The target was a DUF4286 domain-containing protein from Vibrio, or possibly one domain of it.

Target sequence: MILYEVNLSISNEIADDYMAWLKPHIQAMLKFEGFIKAELYQNTEQEDDKTNIVASYYVDNEDNLQAYINEMSADMRADGIKRFGDKCVATRRILKLTNTYTSGDNSAHI

Starting nanobody, numbered sequentially along the chain: QVQLVESGGALVQPGGSLRLSCAASGFTFPINLVRWYRQAPGKEREWVAGIVPIIDSTSYEDSVEGRFTISRDDARNTVYLQMNSLKPEDTAVYYCAAVTLRRGRGAIVYWGQGTQVTVSS

A model of the two together, with the target as the first chain:
């Protein structure tokens, strides 16, 4: 499982319009093979003049994500850049799931 | 048999218009991106325009933006390039390319045969 995080710093001026564009854009992203689900988060350390959002995509493996990045990501990003210019800044990182721990996982119980 | 076929290339005068077609057949899976490229004699193939069908998003190389329009007709499985205000420097063989992303197969690019556009007095 791969986590593809898109960190968005959105000018408050365009935040409502951006979110209206972003939600159907996320649905379109989920139609790429290997994209399992997506989550939206608002950053609670929000700046006064910015809305900070994280779009987190869960991708089944790194090869499927890399095919998207190599062949599609520039074109998918170009739509948002054309609409909103420099009023939205995006940074990205890719994380690989290594371990999962749950509160119900109690190895002290035999 | 997956196939892309370009058509509509012709000889036109400067300032004229043409519409190129890229017809897709035999695809049993989605086409994620269609691009137009062109290659002038003695030059490398260069990107001209692209369309992402799922978000209906278009993009253009700077020298053609405002003059060329990429569009699609899903009923005919065809992508168009409307070329207006044609210039002699637009003279080239025009190619369409279909990009497909398949789970476990990576990215596969399919090319058409090309169609000749000549802009001359």
């Amino acid at each position: 499982m791969i986590l593809y995080e898109v960190n968005l710093s959105i000018s408050n001026e365009i935040a409502d319009d951006y979110m209206a564009w972003l939600k159907p854009h996320i649905q379109a992203m989920l139609k790429f093979e290997g994209f399992i689900k997506a989550e939206l988060y608002q950053n609670t350390e929000q700046e006064d003049d910015k809305t900070n959002i994280v779009a987190s995509y869960y991708v089944d493996n790194e090869d499927n994500l890399q095919a998207y990045i190599n062949e599609m990501s520039a074109d998918m990003r170009a739509d948002g850049i054309k609409r909103f210019g420099d009023k939205c800044v995006a940074t990205r990182r890719i994380l690989k799931l290594t371990n999962t721990y749950t509160s119900g996982d109690n190895s002290a119980h035999i | 048999q997956v196939q892309l076929v370009e058509s509509g290339g012709a000889l036109v005068q400067p300032g004229g218009s043409l519409r190129l077609s890229c017809a897709a057949s035999g695809f049993t899976f989605p086409i994620n991106l269609v691009r137009w490229y062109r290659q002038a004699p003695g030059k490398e193939r260069e990107w001209v325009a692209g369309i992402v069908p799922i978000i209906d998003s278009t993009s253009y190389e700077d020298s053609v933006e405002g003059r060329f329009t990429i569009s699609r007709d899903d009923a005919r499985n065809t992508v168009y390039l409307q070329m207006n205000s044609l210039k002699p420097e637009d003279t080239a063989v025009y190619y369409c390319a279909a990009v497909t992303l398949r789970r476990g197969r990576g990215a596969i690019v399919y090319w058409g045969q090309g169609t000749q556009v000549t802009v001359s007095s």

Every structure and binding outcome here came from computation, and nothing was measured.

The first mutant, R35S, replaced the nanobody's Arg35, a CDR1 residue that formed a salt bridge with target Asp75. It ranked far worse than its parent, the starting design, and could not be placed on the target with confidence. Serine is short and uncharged, so the likely cause was the loss of a positive partner for the aspartate.

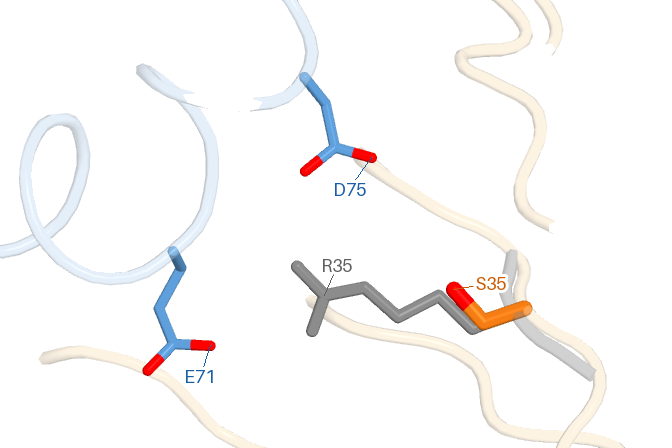
R35S laid onto the parent's pose, with the old side chain in gray, the new one in orange and target Glu71 and Asp75 in blue. The close-ups each come from a single predicted structure, whose polar contacts are dashed; some don't hold up in repeat predictions, and the text doesn't count them.

L101W changed a CDR3 leucine that lay against target Ala67, Tyr68 and Met72. Predicted binding was greatly reduced, and no reliable pose emerged. Although tryptophan is also hydrophobic, its broad, rigid ring probably did not fit where the leucine had nestled.

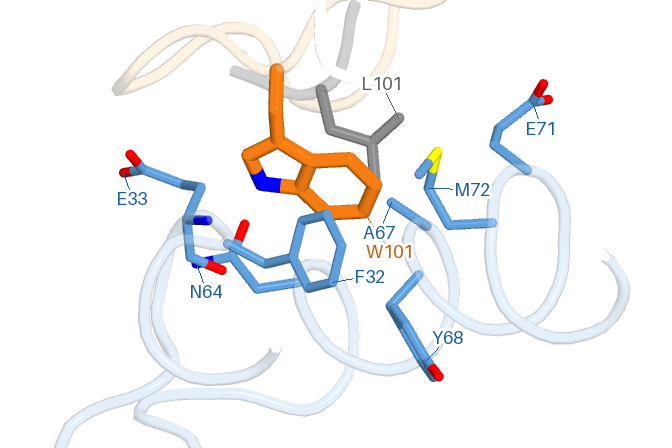
L101W among target residues including Phe32, Ala67, Tyr68 and Met72.

R102T and A107L were made together in CDR3, where Arg102 formed a salt bridge with target Glu33 and Ala107 touched target Glu71. This mutant ranked worse. Thr102 only grazed Glu33, while Leu107 reached target Ala67 as well as Glu71. Elsewhere, binder Leu101 traded target Met72 for Phe32, binder Arg103 lost its salt bridge to target Asp60, and binder Thr58 lost its backbone hydrogen bond to target Lys82. The lost polar contacts may have outweighed the added packing, though neither mutation could be blamed alone.

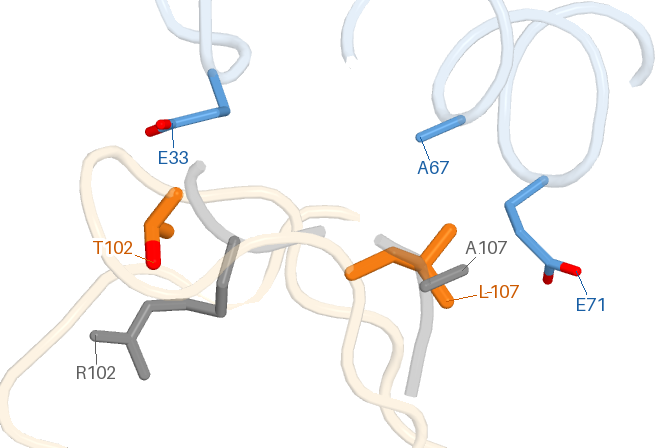
R102T and A107L with target Glu33, Ala67 and Glu71.

The next mutant combined S57G in CDR2 with L101I in CDR3. Ser57 had rested against target Asp79, and Leu101 against target Ala67, Tyr68 and Met72. The predicted effect was strongly negative, leaving no dependable model of the complex. Glycine may have loosened CDR2, or isoleucine, which branches closer to the backbone than leucine, may have fitted the hydrophobic patch poorly.

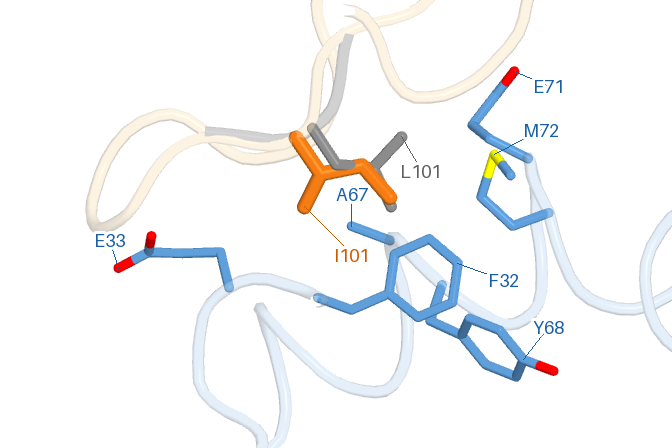
L101I with nearby target residues including Ala67, Tyr68 and Met72.

R35T put threonine in place of the arginine paired with target Asp75. By the model, the mutant was much less likely to bind, and its position on the target was uncertain. As with serine, a small hydroxyl side chain apparently could not substitute for arginine's reach and charge.

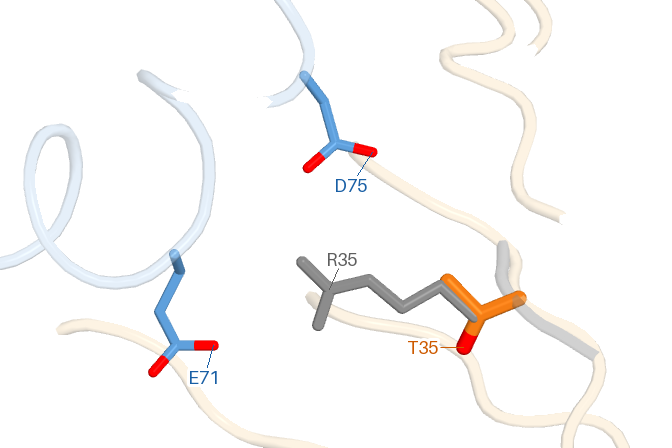
R35T superimposed on the parent's pose beside target Glu71 and Asp75.

R35Y was paired with V109R, changing both the partner of target Asp75 and a CDR3 valine that only brushed target Glu71. The pair ranked far worse than the parent and gave no trustworthy pose. Losing the salt bridge would account for all three mutants at position 35, although the new arginine at 109 could also have contributed.

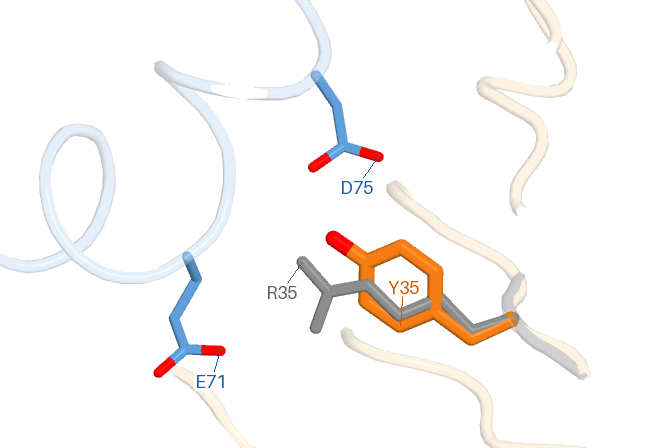
R35Y laid onto the parent's pose, with target Glu71 and Asp75.

A107H placed a histidine where the CDR3 alanine met target Glu71. Predicted binding was sharply reduced, and the new contacts could not be established. Together with the earlier mutant containing leucine here, this suggested that position 107 suited a small side chain.

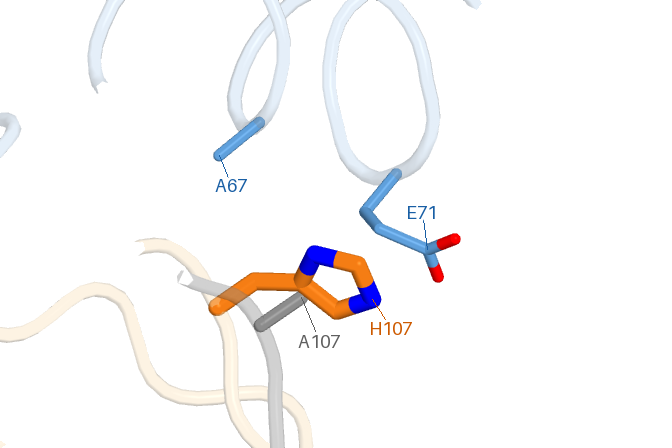
A107H next to target Ala67 and Glu71.

V52K changed a CDR2 valine that sat against target Met72 and Asp75. The mutation had a large negative predicted effect, and the model found no convincing arrangement of the two proteins. Lysine might in principle have paired with the aspartate, but a long, charged side chain was probably hard to accommodate in the space of a compact valine.

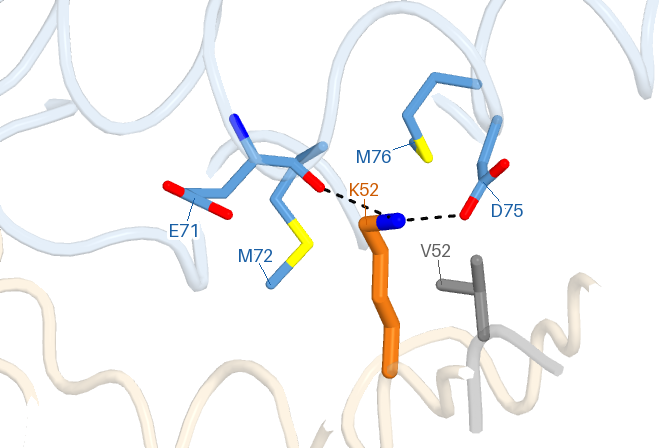
V52K with target Glu71, Met72, Asp75 and Met76.

V52L exchanged the same valine, on target Met72 and Asp75, for leucine. It ranked far worse, again without a reliable pose. Because leucine kept the hydrophobic character, size and shape seemed to matter at this position even when no charge was introduced.

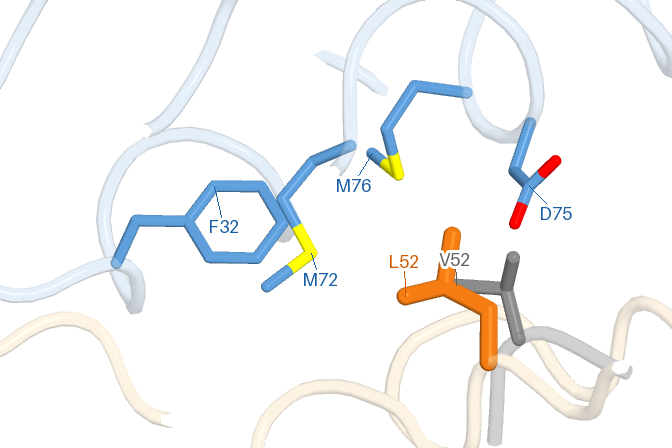
V52L with target Phe32, Met72, Asp75 and Met76.

N32I and G106I altered a CDR1 asparagine that touched target Phe32 and Met72 and a CDR3 glycine in marginal contact with target Ala67. The model made this mutant much less likely to bind and could not place it with any certainty. Asparagine and glycine both allow backbone shapes that isoleucine disfavors, so either loop may have been distorted.

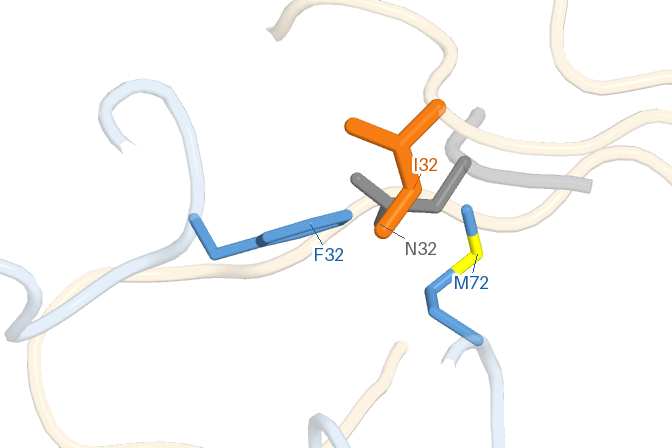
The nanobody's N32I beside target Phe32 and Met72.

I55P introduced proline into CDR2, where Ile55 had leaned on target Met76 and Asp79. Predicted binding was improved, and this mutant became the parent. Pro55 lay against a different target residue, Pro24, and the surrounding packing shifted. Binder Val52 moved from target Met72 to Met76, binder Val99 moved from target Glu71 to Met72, and binder Leu101 gained target Phe32. Proline restricts the backbone, so it may have held CDR2 in a shape that seated the nanobody better on these hydrophobic residues.

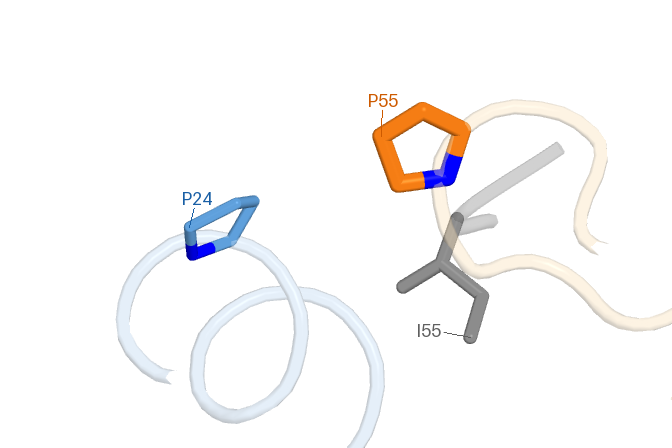
I55P beside target Pro24, with the previous nanobody laid onto the new pose.

With I55P carried forward, N32L and T58N were added. Binder Asn32 still touched target Phe32 and Met72, whereas Thr58 in CDR2 had no persistent target contact in this parent. The predicted effect was strongly negative, and no credible pose was obtained. Suspicion fell on position 32, which lay in the interface and had now received a hydrophobic residue in two poorly ranked mutants, but both had carried a second mutation.

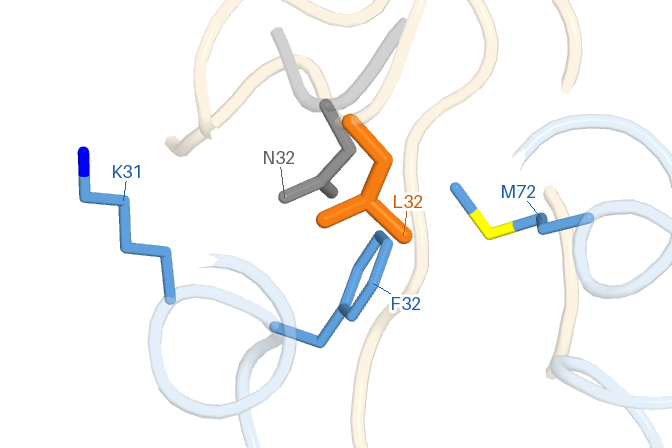
N32L superimposed on the parent's pose near target Lys31, Phe32 and Met72.

T58A on its own shortened that CDR2 threonine, which made no lasting contact with the target. Predicted binding was essentially unchanged, and the parent was kept. Alanine did not engage the target either, suggesting that the threonine side chain contributed little.

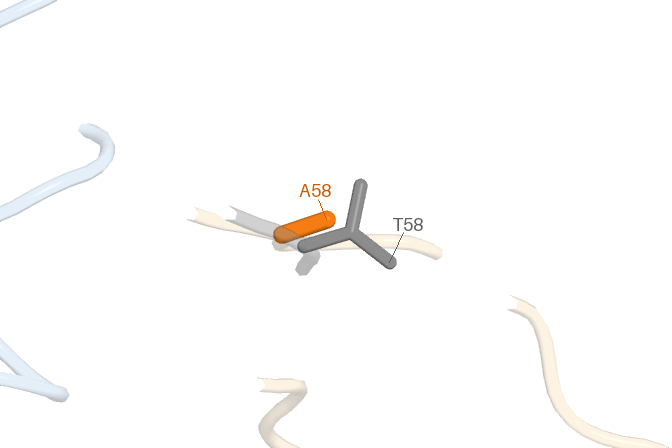
T58A, with no target residue close enough to be drawn.

N32D came together with I54V. In the parent, Asn32 met target Phe32 and Met72, and Ile54 in CDR2 lay against target His25, Ala28 and Met76. The mutant ranked far worse, and its pose was too uncertain to interpret. Aspartate may have brought an unwelcome charge to a hydrophobic surface, or the shorter valine may have left a gap; the two effects could not be separated.

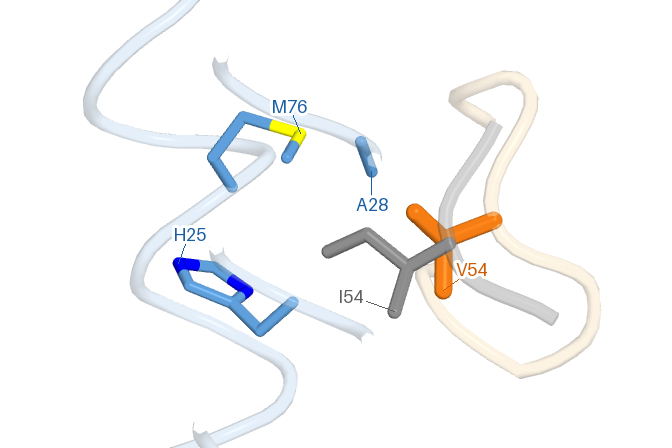
I54V with target His25, Ala28 and Met76.

L101R replaced the CDR3 leucine, which in this parent contacted target Phe32, Phe35 and Met72. Binding became far less likely, by the model, and no well-defined complex formed. A charged group was probably a poor match for these nonpolar neighbors. Since the mutants with tryptophan and isoleucine had also fared badly, the site appeared to favor leucine's shape as well as its hydrophobicity.

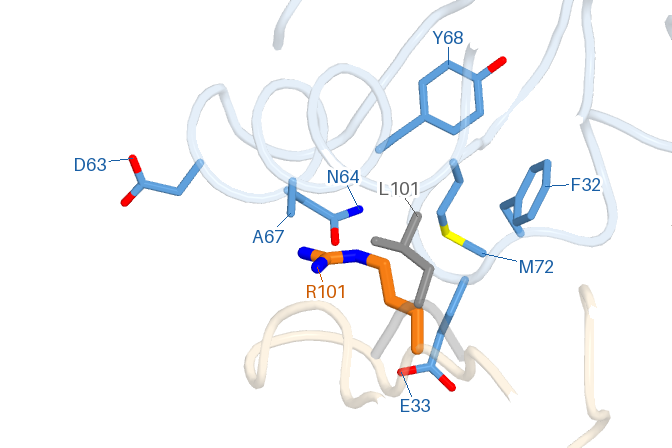
L101R laid onto the parent's pose among target residues including Phe32, Ala67, Tyr68 and Met72.

R103K changed a CDR3 arginine that rested on target Glu33, made a backbone hydrogen bond to it and formed a salt bridge with target Asp60. The mutant ranked about level with the parent and was not carried forward. Lys103 preserved the packing and the backbone bond at Glu33 but lacked the bridge to Asp60, which therefore seemed dispensable.

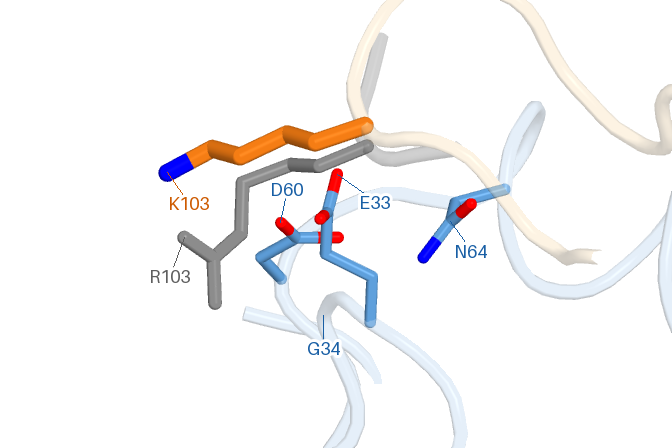
R103K with target Glu33, Gly34, Asp60 and Asn64.

V52I added one carbon to the CDR2 valine, now lying against target Asp75 and Met76. Predicted binding was greatly reduced. Ile52 retained Met76 and lost Asp75, a modest change that did not fully explain so large a drop. Still, lysine, leucine and isoleucine are all larger than valine, which pointed to a tight limit on space.

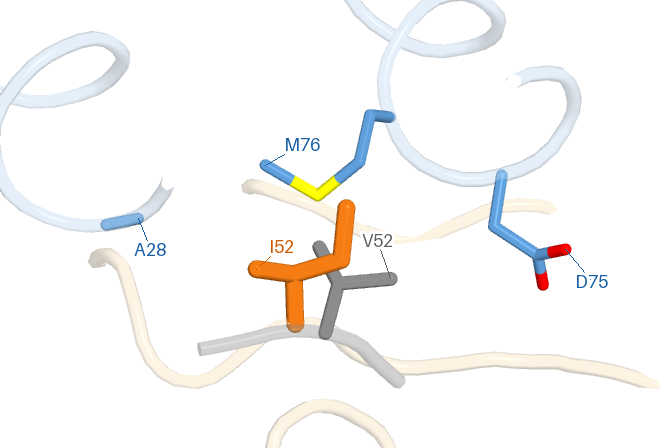
V52I with target Ala28, Asp75 and Met76.

S57E and S59N changed two CDR2 serines, of which Ser57 touched target Asp79 and Ser59 scarcely reached target Ala78. The predicted effect was positive, and both mutations joined I55P in the new parent. Glu57 extended across target Trp21, His25 and Asp79 and hydrogen-bonded to His25, while Asn59 settled against Ala78. Binder Val52 lost its contact with target Asp75. The longer side chains plausibly added enough contact to offset placing Glu57 near the similarly charged Asp79, although neither mutation was tested alone.

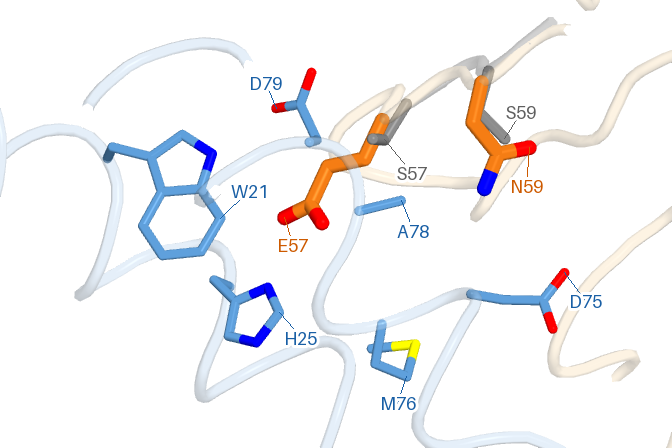
S57E and S59N with target residues including Trp21, His25, Ala78 and Asp79.

E57G and I108Y were then made on that parent. Glu57 had contacted target Trp21, His25 and Asp79, while Ile108 in CDR3 had no consistent contact with the target. The mutant ranked far worse, so the parent stood. Gly57 only skimmed Asp79 and Tyr108 made no stable contact, though binder Asn32 regained target Met72 and binder Val52 regained target Asp75. The likeliest cause was the loss of the glutamate's packing and hydrogen bond, perhaps with a more flexible loop, but an indirect effect of Tyr108 could not be excluded.

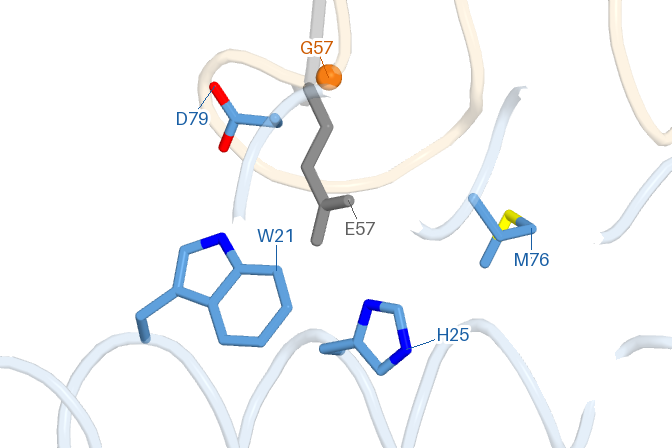
E57G with target Trp21, His25, Met76 and Asp79.

The best design overall carried I55P, S57E and S59N. It ranked far better than the starting nanobody, and its interface was predicted with moderate confidence.

Final nanobody sequence: QVQLVESGGALVQPGGSLRLSCAASGFTFPINLVRWYRQAPGKEREWVAGIVPIPDETNYEDSVEGRFTISRDDARNTVYLQMNSLKPEDTAVYYCAAVTLRRGRGAIVYWGQGTQVTVSS

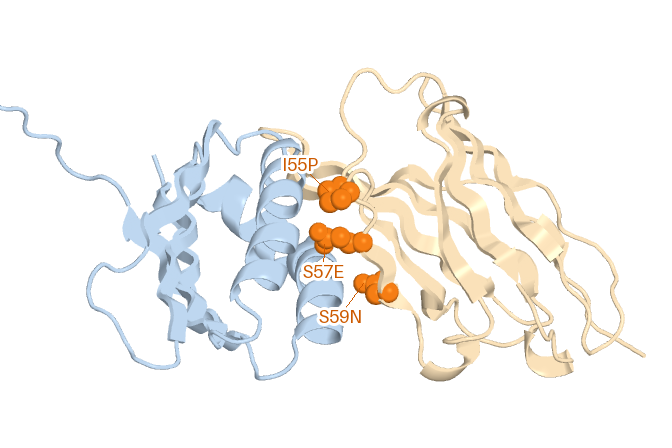
The whole final complex, with the target in pale blue, the nanobody in pale orange and the side chains changed by I55P, S57E and S59N as orange spheres.

Taken together, the predictions favored a binder that covered the target's hydrophobic surface around Phe32, Tyr68, Met72 and Met76 with closely fitting aliphatic side chains and met the neighboring acidic residues with positive charge. The clearest preferences in the binder were leucine at 101, valine at 52 and arginine at 35, which in the final model paired with target Asp75 and hydrogen-bonded to the backbone of target Glu71. Binder Leu33 and Val99 also lay on target Met72 but were never varied. A small residue was favored at 107. Asparagine at 32 and arginine at 102, the latter opposite target Glu33, also seemed worth keeping, though that evidence came only from double mutants. Position 103 accepted lysine, and position 58 accepted alanine.

The predicted gains all came from CDR2, with proline at 55 against target Pro24 and the longer polar pair of Glu57 and Asn59 reaching target Trp21, His25 and Ala78. The predictions argued against removing the charge at binder position 35, enlarging 52 or 107, and putting a bulky or charged residue at 101. Less certainly, they also disfavored hydrophobic or acidic residues at 32 and glycine at 57.